# Mutating a minibinder against a Caulobacter TfoX/Sxy family protein

Target, a TfoX/Sxy family protein from Caulobacter: MAVSESIKEQARALFSALGPVRVKPMFGGAGVYIDETMFALIADEEIYLKVDDQTEDAFDAAGCEPFVYETKHGSNTSMRYRRLPEAALDDAEAALGWGRLALEAAFRARAGKRGGRKARPKSDPGLLISGPWEQNED

Starting binder: PSEREKVERVVRILKEYSSEPPDFIDEIADNLRRGAMSIEFVADMFEGYEPEVARLIREVINQ

The two are predicted to dock like this:
Amino acid sequence: MAVSESIKEQARALFSALGPVRVKPMFGGAGVYIDETMFALIADEEIYLKVDDQTEDAFDAAGCEPFVYETKHGSNTSMRYRRLPEAALDDAEAALGWGRLALEAAFRARAGKRGGRKARPKSDPGLLISGPWEQNED
Amino acid sequence: PSEREKVERVVRILKEYSSEPPDFIDEIADNLRRGAMSIEFVADMFEGYEPEVARLIREVINQ
């Protein structure tokens, strides 16, 4: 439990407008939650925000470093988190924007696990070819 | 046992014995299933925090 009270208070302050923030211990760091949904983590006194396929490009374009999990025998970046943009540490509106993206990614991950819906109708090829926005031009 | 069978045994160990938050455990399980983390790497993750869990994971490696 090496997470300072200062970084925990900072995480609460940065994201409190999104909802009631709770910070819970996790593997020598902490998880950051709203409504039982973990959307960020704290490790090595840094705040990292959850990303997914819809949001990762925005974080990468901002130069946000990936979270690296290190063990005595190696490191791994496959947990999909990105460091909060440094500029957001001094810009509460920016921090909320990034936090909202993280919360949305976390909700999507949770909805996918709860729903378990990946079934397509076995023989419904119409879903694959529908293009309702196409316009025929003369 | 196949590597996929070993992965599922490790996931069961994590869900049954770890005190870590369910969302964190689920992320580890997903990474194990898609091959993004090895079983040995996950055992290393738990070694410093839940050594009993790490030991159980390592027993799966040795099967």

All structures and binding effects here are computed predictions; none of the binders was made or tested.

## D23Q+F24I

In the binder's second helix, Asp23 hydrogen-bonded to the backbone of target Met38, and Phe24 lay against target Met26, Phe27 and Met79. The mutant was predicted to bind more tightly and became the running best.

Gln23 packed against Met38 and hydrogen-bonded to the backbone of target Glu36. Ile24 kept the old contacts and added target Met38 and Tyr81, so a compact, branched side chain may suit this hydrophobic patch. Binder Asn31 also gained hydrogen bonds to target Ser78, while binder Arg34 lost one. Neither mutation could be credited alone.

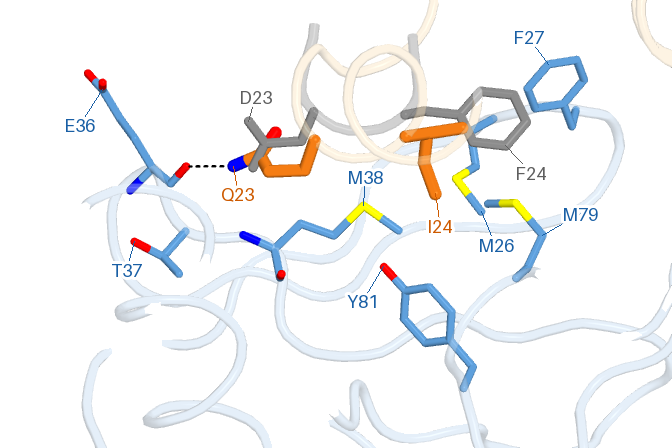
D23Q+F24I beside target Met26, Glu36, Met38, Met79 and Tyr81, with old side chains gray, new ones orange and target residues blue. Each close-up shows one of several predicted models, with close polar atoms joined by dashes; the discussion ignores those that don't recur across predictions.

## D44S+F46M

In the binder's third helix, Asp44 hydrogen-bonded to target Thr71 and His73, and Phe46 touched target Phe27. Predicted binding was far weaker, with no reliable placement on the target. Serine may have been too short for those hydrogen bonds, and methionine gave up a ring-to-ring contact.

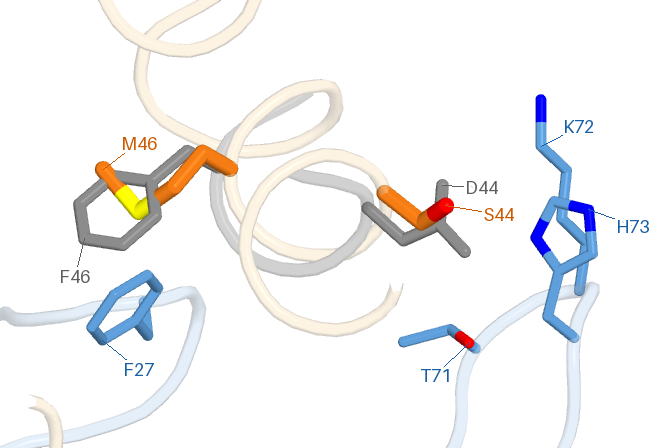
D44S+F46M with target Phe27, Thr71, Lys72 and His73.

## E20Q+I39L

Binder loop residue Glu20 rested on target Phe27 and hydrogen-bonded to its backbone; Ile39, in the third helix, had no lasting target contact. This mutant was predicted to bind more tightly and took over as the running best.

Gln20 kept both interactions and also reached target Met26, while Leu39 stayed clear of the target. A neutral amide may be easier than a carboxylate to bury beside nonpolar residues, although leucine could have helped indirectly. The gain came despite binder Ile24, Ile28 and Tyr49 each losing an interaction with Phe27.

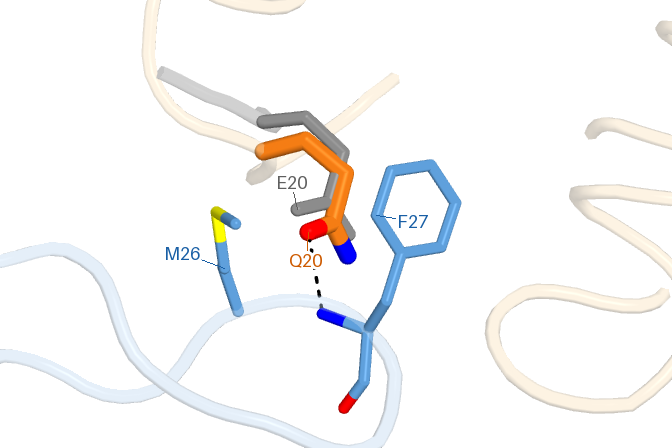
E20Q with target Met26 and Phe27.

## D26E+I28E

In the second helix, binder Asp26 touched target Lys113, and binder Ile28 touched target Met79. The mutant was predicted to bind far more weakly, and its position was uncertain. D26E preserved the charge, so the likelier problem was Glu28, which put a charge where a hydrophobic contact had been.

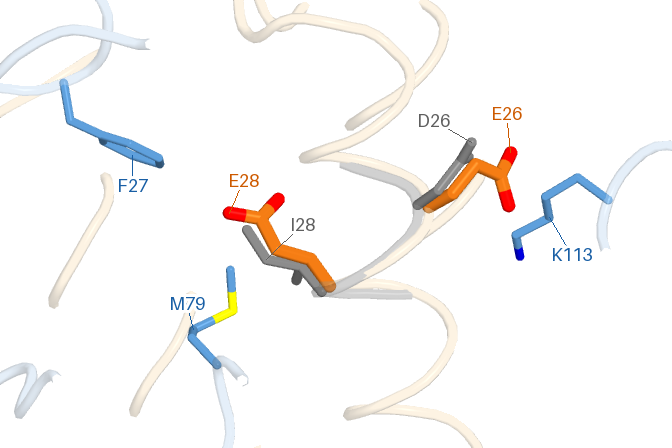
D26E+I28E with target Phe27, Met79 and Lys113.

## D30E+M37R+F41L

Binder Asp30, in the second helix, formed a salt bridge with target Lys113. Met37, in the following loop, contacted target Asn76 and Met79, and third-helix Phe41 lay across target Tyr69, Thr71, Ser75 and Asn76. Modelled binding became far weaker, and no convincing complex emerged. Arginine brought charge to a packing site, and leucine offered less surface than phenylalanine; either could have hurt.

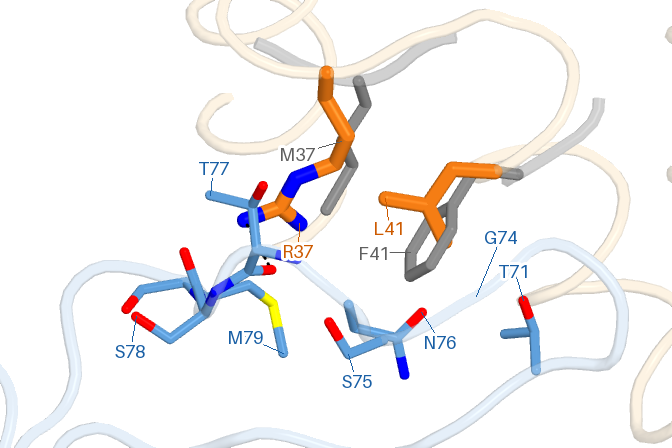
M37R+F41L with target Thr71, Ser75, Asn76 and Met79.

## Q20R+E27Y

Binder loop residue Gln20 touched target Met26 and Phe27. Second-helix Glu27 formed a salt bridge with target Lys50, packed against target Met79 and hydrogen-bonded to the backbone of target Arg80. Far weaker binding was predicted, without a dependable orientation. Tyrosine could not replace the salt bridge, and Arg20 added charge beside nonpolar residues.

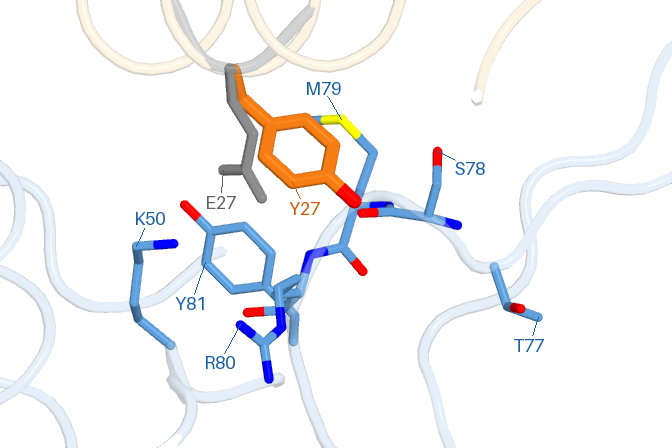
E27Y with target Lys50, Met79, Arg80 and Tyr81.

## D26I+F46A

Binder Asp26 lay against target Lys113, and binder Phe46 against target Phe27. The mutant was expected to bind far more weakly and could not be placed reliably. Isoleucine removed a favorable charge near the lysine, while alanine removed a ring that may also have supported the binder's fold.

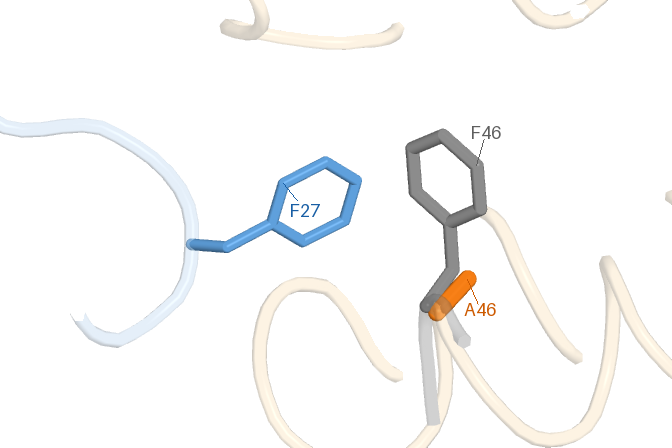
F46A with target Phe27.

## E3Q+A36K+F46Y

Glu3, in the binder's first helix, made no persistent target contact. The backbone of loop residue Ala36 hydrogen-bonded to target Asn76, and third-helix Phe46 touched target Phe27. Predicted to bind more tightly, this mutant became the running best.

Gln3 remained outside the interface. Lys36 kept the backbone hydrogen bond and added packing against target Ser78, probably through its greater reach. Tyr46 preserved the aromatic contact. Binder Glu50 also met Phe27, while binder Ile24 lost target Met26. No single mutation could be assigned the gain.

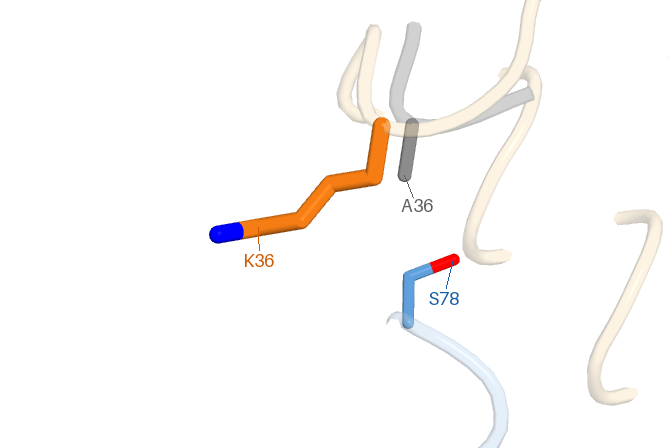
A36K with target Ser78.

## I28Y+Y49W

Binder Ile28 contacted target Met79, and Tyr49, in the binder's third helix, rested on target Phe27 and Gly28. The prediction was for far weaker binding, with no well-defined complex. Both replacements were larger and may have crowded the interface.

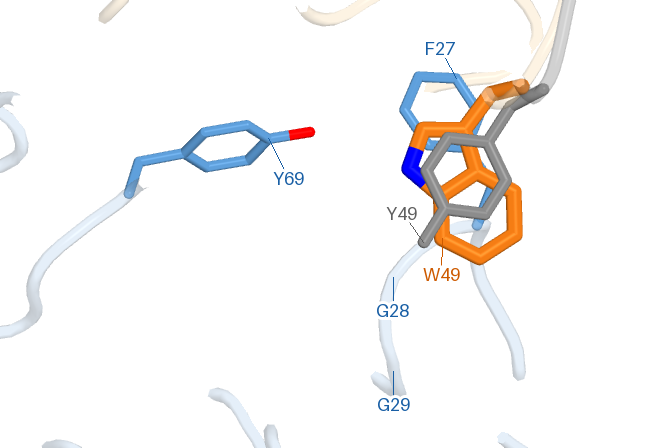
Y49W with target Phe27, Gly28, Gly29 and Tyr69.

## Q23R+D30E+Y49W

Binder Gln23 engaged target Met38 and the backbone of target Glu36, and binder Tyr49 touched target Phe27 and Gly28. Binder Asp30 no longer had a steady partner. The mutant was predicted to bind far more weakly and lacked a trustworthy placement. Tryptophan's bulk again came under suspicion, although arginine might also have disrupted the contacts of Gln23.

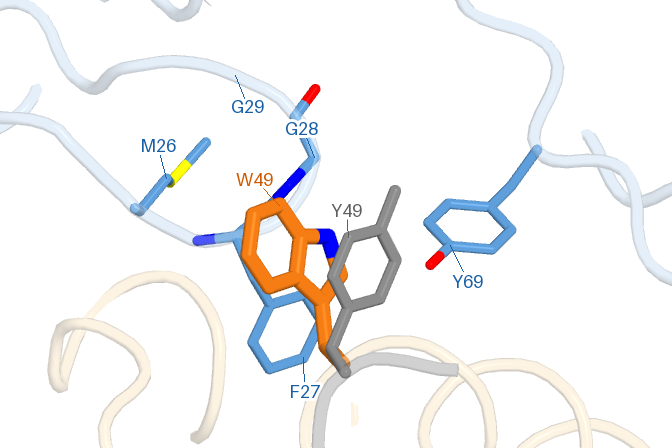
Y49W with target Met26, Phe27, Gly28 and Tyr69.

## D44E+E47F

In the third helix, binder Asp44 touched target Thr71 and hydrogen-bonded to target His73, while binder Glu47 formed a salt bridge with target Lys72. Computed binding was far weaker, leaving the arrangement unresolved. Phenylalanine removed the charge pair, and glutamate's extra length may have misaligned the hydrogen bond.

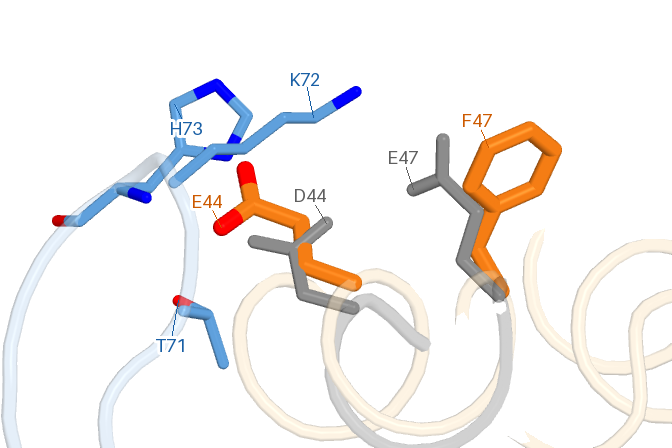
D44E+E47F with target Thr71, Lys72 and His73.

## R4A+S19N+G48K

Binder Arg4 and Gly48, in the first and third helices, had no consistent target contacts, and loop residue Ser19 only grazed target Phe27. The mutant was predicted to bind about as tightly as the running best, which was retained.

None of the new side chains engaged the target steadily, probably explaining the tolerance. Elsewhere, binder Ile24 regained target Met26, and binder Met45 gained a Phe27 contact as binder Glu50 lost one.

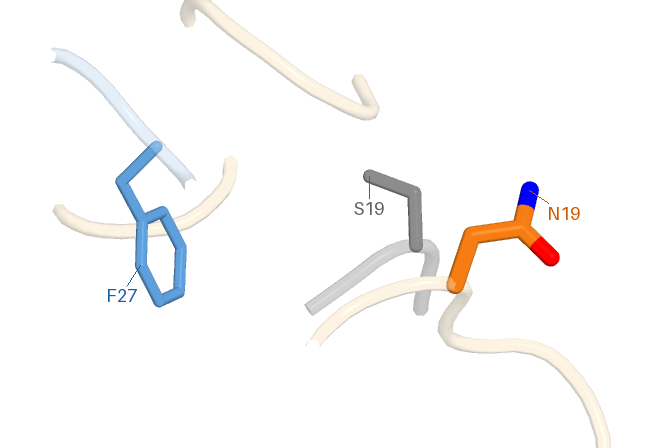
S19N with target Phe27.

## D30E+M37I

Binder Asp30 had no regular partner, whereas binder Met37 packed against target Asn76 and Met79 from its loop. Binding was predicted to be far weaker, and the model found no clear placement. Branched isoleucine may have lacked methionine's reach and flexibility. However, D30E was present in both position-37 mutants and could have contributed in a way the contacts did not explain.

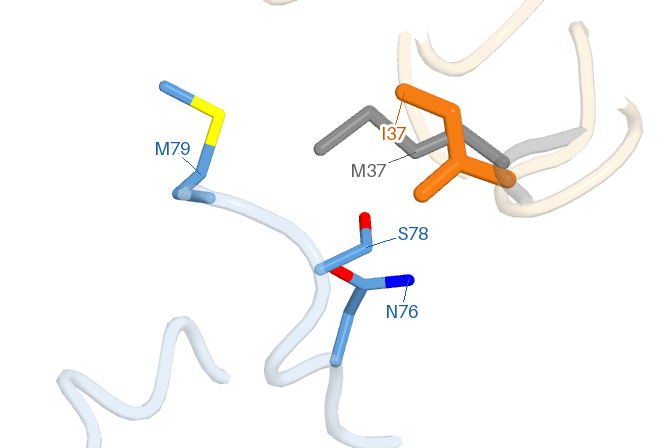
M37I with target Asn76, Ser78 and Met79.

## Q20W+Y49I

Binder Gln20 touched target Phe27 and hydrogen-bonded to its backbone; binder Tyr49 covered target Phe27 and Gly28. Predicted binding was essentially unchanged, so the running best stayed.

Trp20 kept the hydrogen bond but packed against target Tyr69 instead. Ile49 retained only Phe27, which binder Tyr46 no longer touched. Binder Arg58 also ceased to lie near the like-charged target Lys72. Gains and losses may have cancelled.

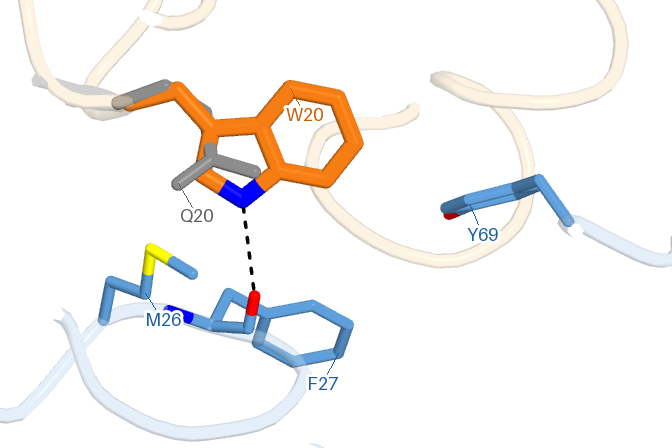
Q20W with target Met26, Phe27 and Tyr69.

## N31M+M45H

Second-helix binder Asn31 hydrogen-bonded to target Ser78, including its backbone, and third-helix binder Met45 lay against target Tyr69. This pair was predicted to bind far more weakly, with no credible docking. Methionine could not reproduce the amide's hydrogen bonds, and the more polar, rigid histidine may have packed poorly.

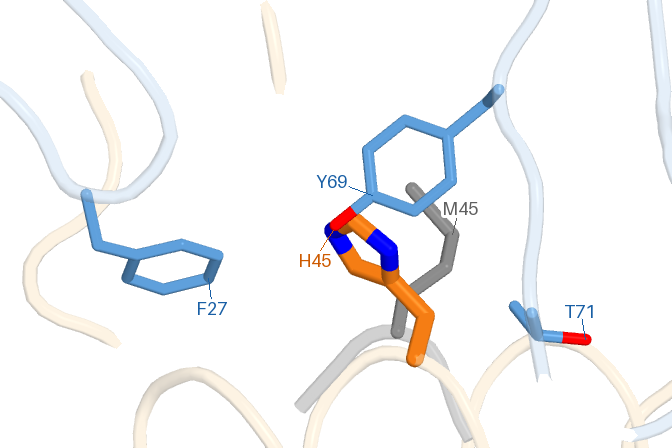
M45H with target Phe27, Tyr69 and Thr71.

## Q20K+E50Y

Binder loop residues Gln20 and Glu50 both touched target Phe27, with Gln20 also hydrogen-bonding to its backbone. The model predicted far weaker binding and could not settle on an orientation. The result resembled that of the Arg20 mutant, suggesting that positive charge suited position 20 poorly, though Tyr50 might instead have crowded the site.

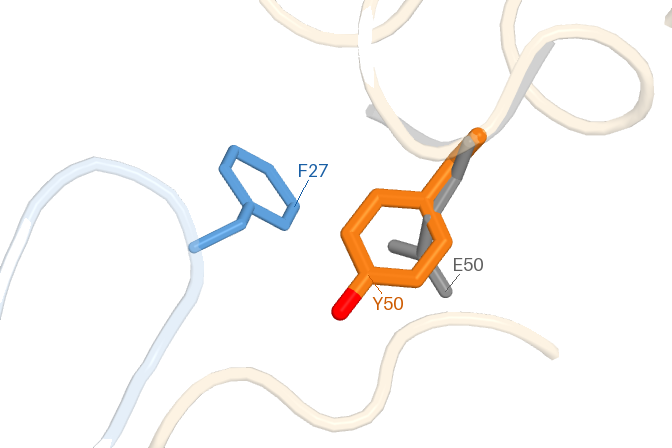
E50Y with target Phe27.

## E27Q+E40Q+E50R

Binder Glu27 paired with target Lys50 and contacted target Met79 and Arg80. Third-helix Glu40 brushed target His73, and loop residue Glu50 touched target Phe27. The mutant was predicted to bind far more weakly, its placement in doubt. Glutamine preserved the shape of Glu27 but not its salt bridge, a plausible cause alongside the overall shift toward positive charge.

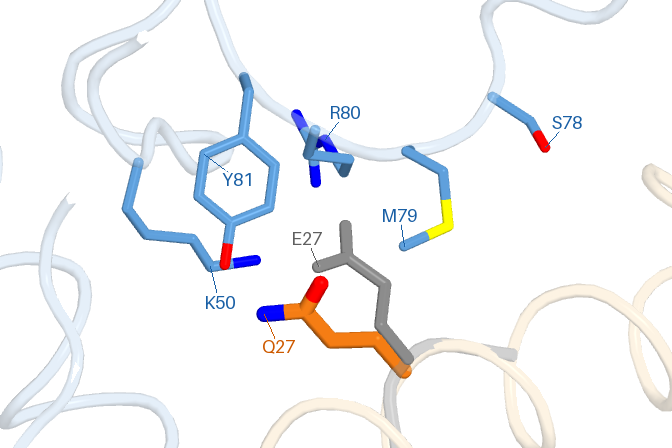
E27Q with target Lys50, Met79 and Arg80.

## F41T+D44Y

Binder Phe41 spanned target Tyr69, Thr71, Ser75 and Asn76, while binder Asp44 sat against target Thr71 and His73. Expected binding was far weaker, and no reliable complex formed in the model. Threonine probably left much of that surface uncovered, and tyrosine was a bulky substitute for a short hydrogen-bonding acid.

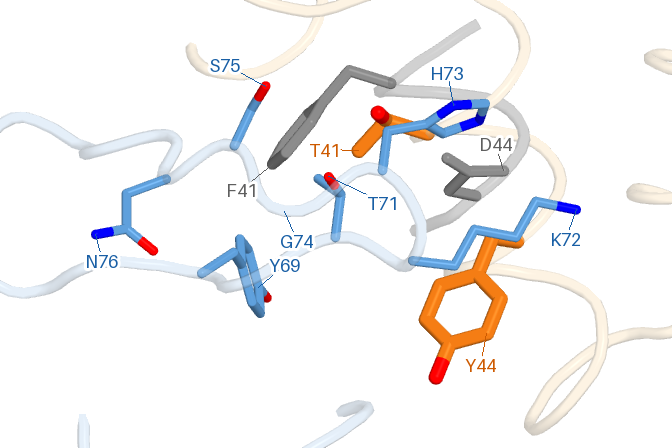
F41T+D44Y with target Tyr69, Thr71, His73, Ser75 and Asn76.

## E27Q+E50D

Binder Glu27 held the salt bridge to target Lys50, and binder Glu50 lay against target Phe27. Once more the mutant was predicted to bind far more weakly, without a secure placement. Because position 50 stayed acidic, the lost salt bridge was the likelier cause, although the shorter Asp50 could have contributed.

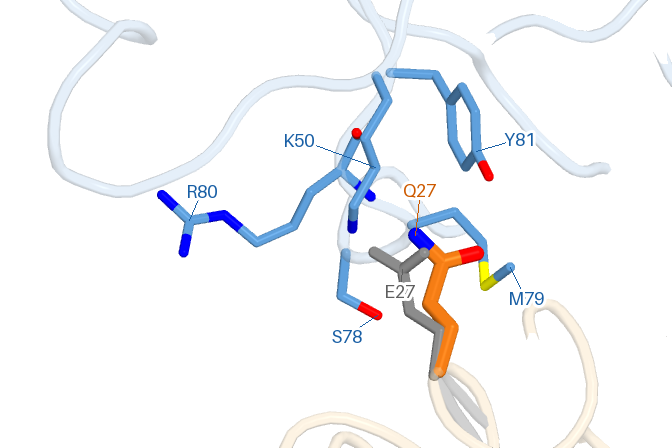
E27Q with target Lys50, Ser78, Met79 and Arg80.

## What the predictions favored

The best design combined D23Q+F24I, E20Q+I39L and E3Q+A36K+F46Y. It was predicted to bind far more tightly than the starting binder, with a confidently modelled interface.

Final binder: PSQREKVERVVRILKEYSSQPPQIIDEIADNLRRGKMSLEFVADMYEGYEPEVARLIREVINQ

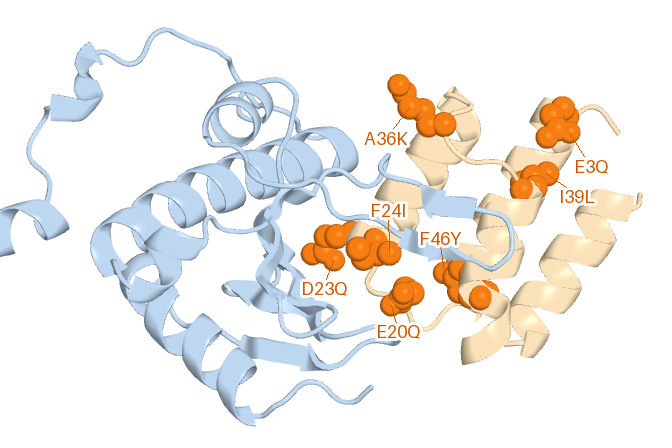
The final complex, with the target pale blue, the binder pale orange and side chains that differ from the start as orange spheres.

Because mutations always came in groups, each positional preference was an inference. The predictions favored hydrophobic packing around target Met38 and Met79, supplied by binder Ile24, Ile28 and Met37. They also favored binder Phe41 and Met45 against target Tyr69, and an aromatic residue at binder position 46 near target Phe27. Position 49 accepted tyrosine or isoleucine.

Among polar contacts, they favored acids at binder positions 27 and 47, opposite target Lys50 and Lys72, and the short binder Asp44 beside target His73. Binder amides Gln20, Gln23 and Asn31 bonded to the backbone of target Phe27, Glu36 and Ser78, respectively, while binder Lys36 added packing on Ser78.

The changes to avoid, on these predictions, were loss of the acid at binder position 27, positive charge at 20, smaller residues at 41, loss of the ring at 46, replacement of Ile28, Met37 or Asp44, tryptophan at 49 and possibly glutamate at 30.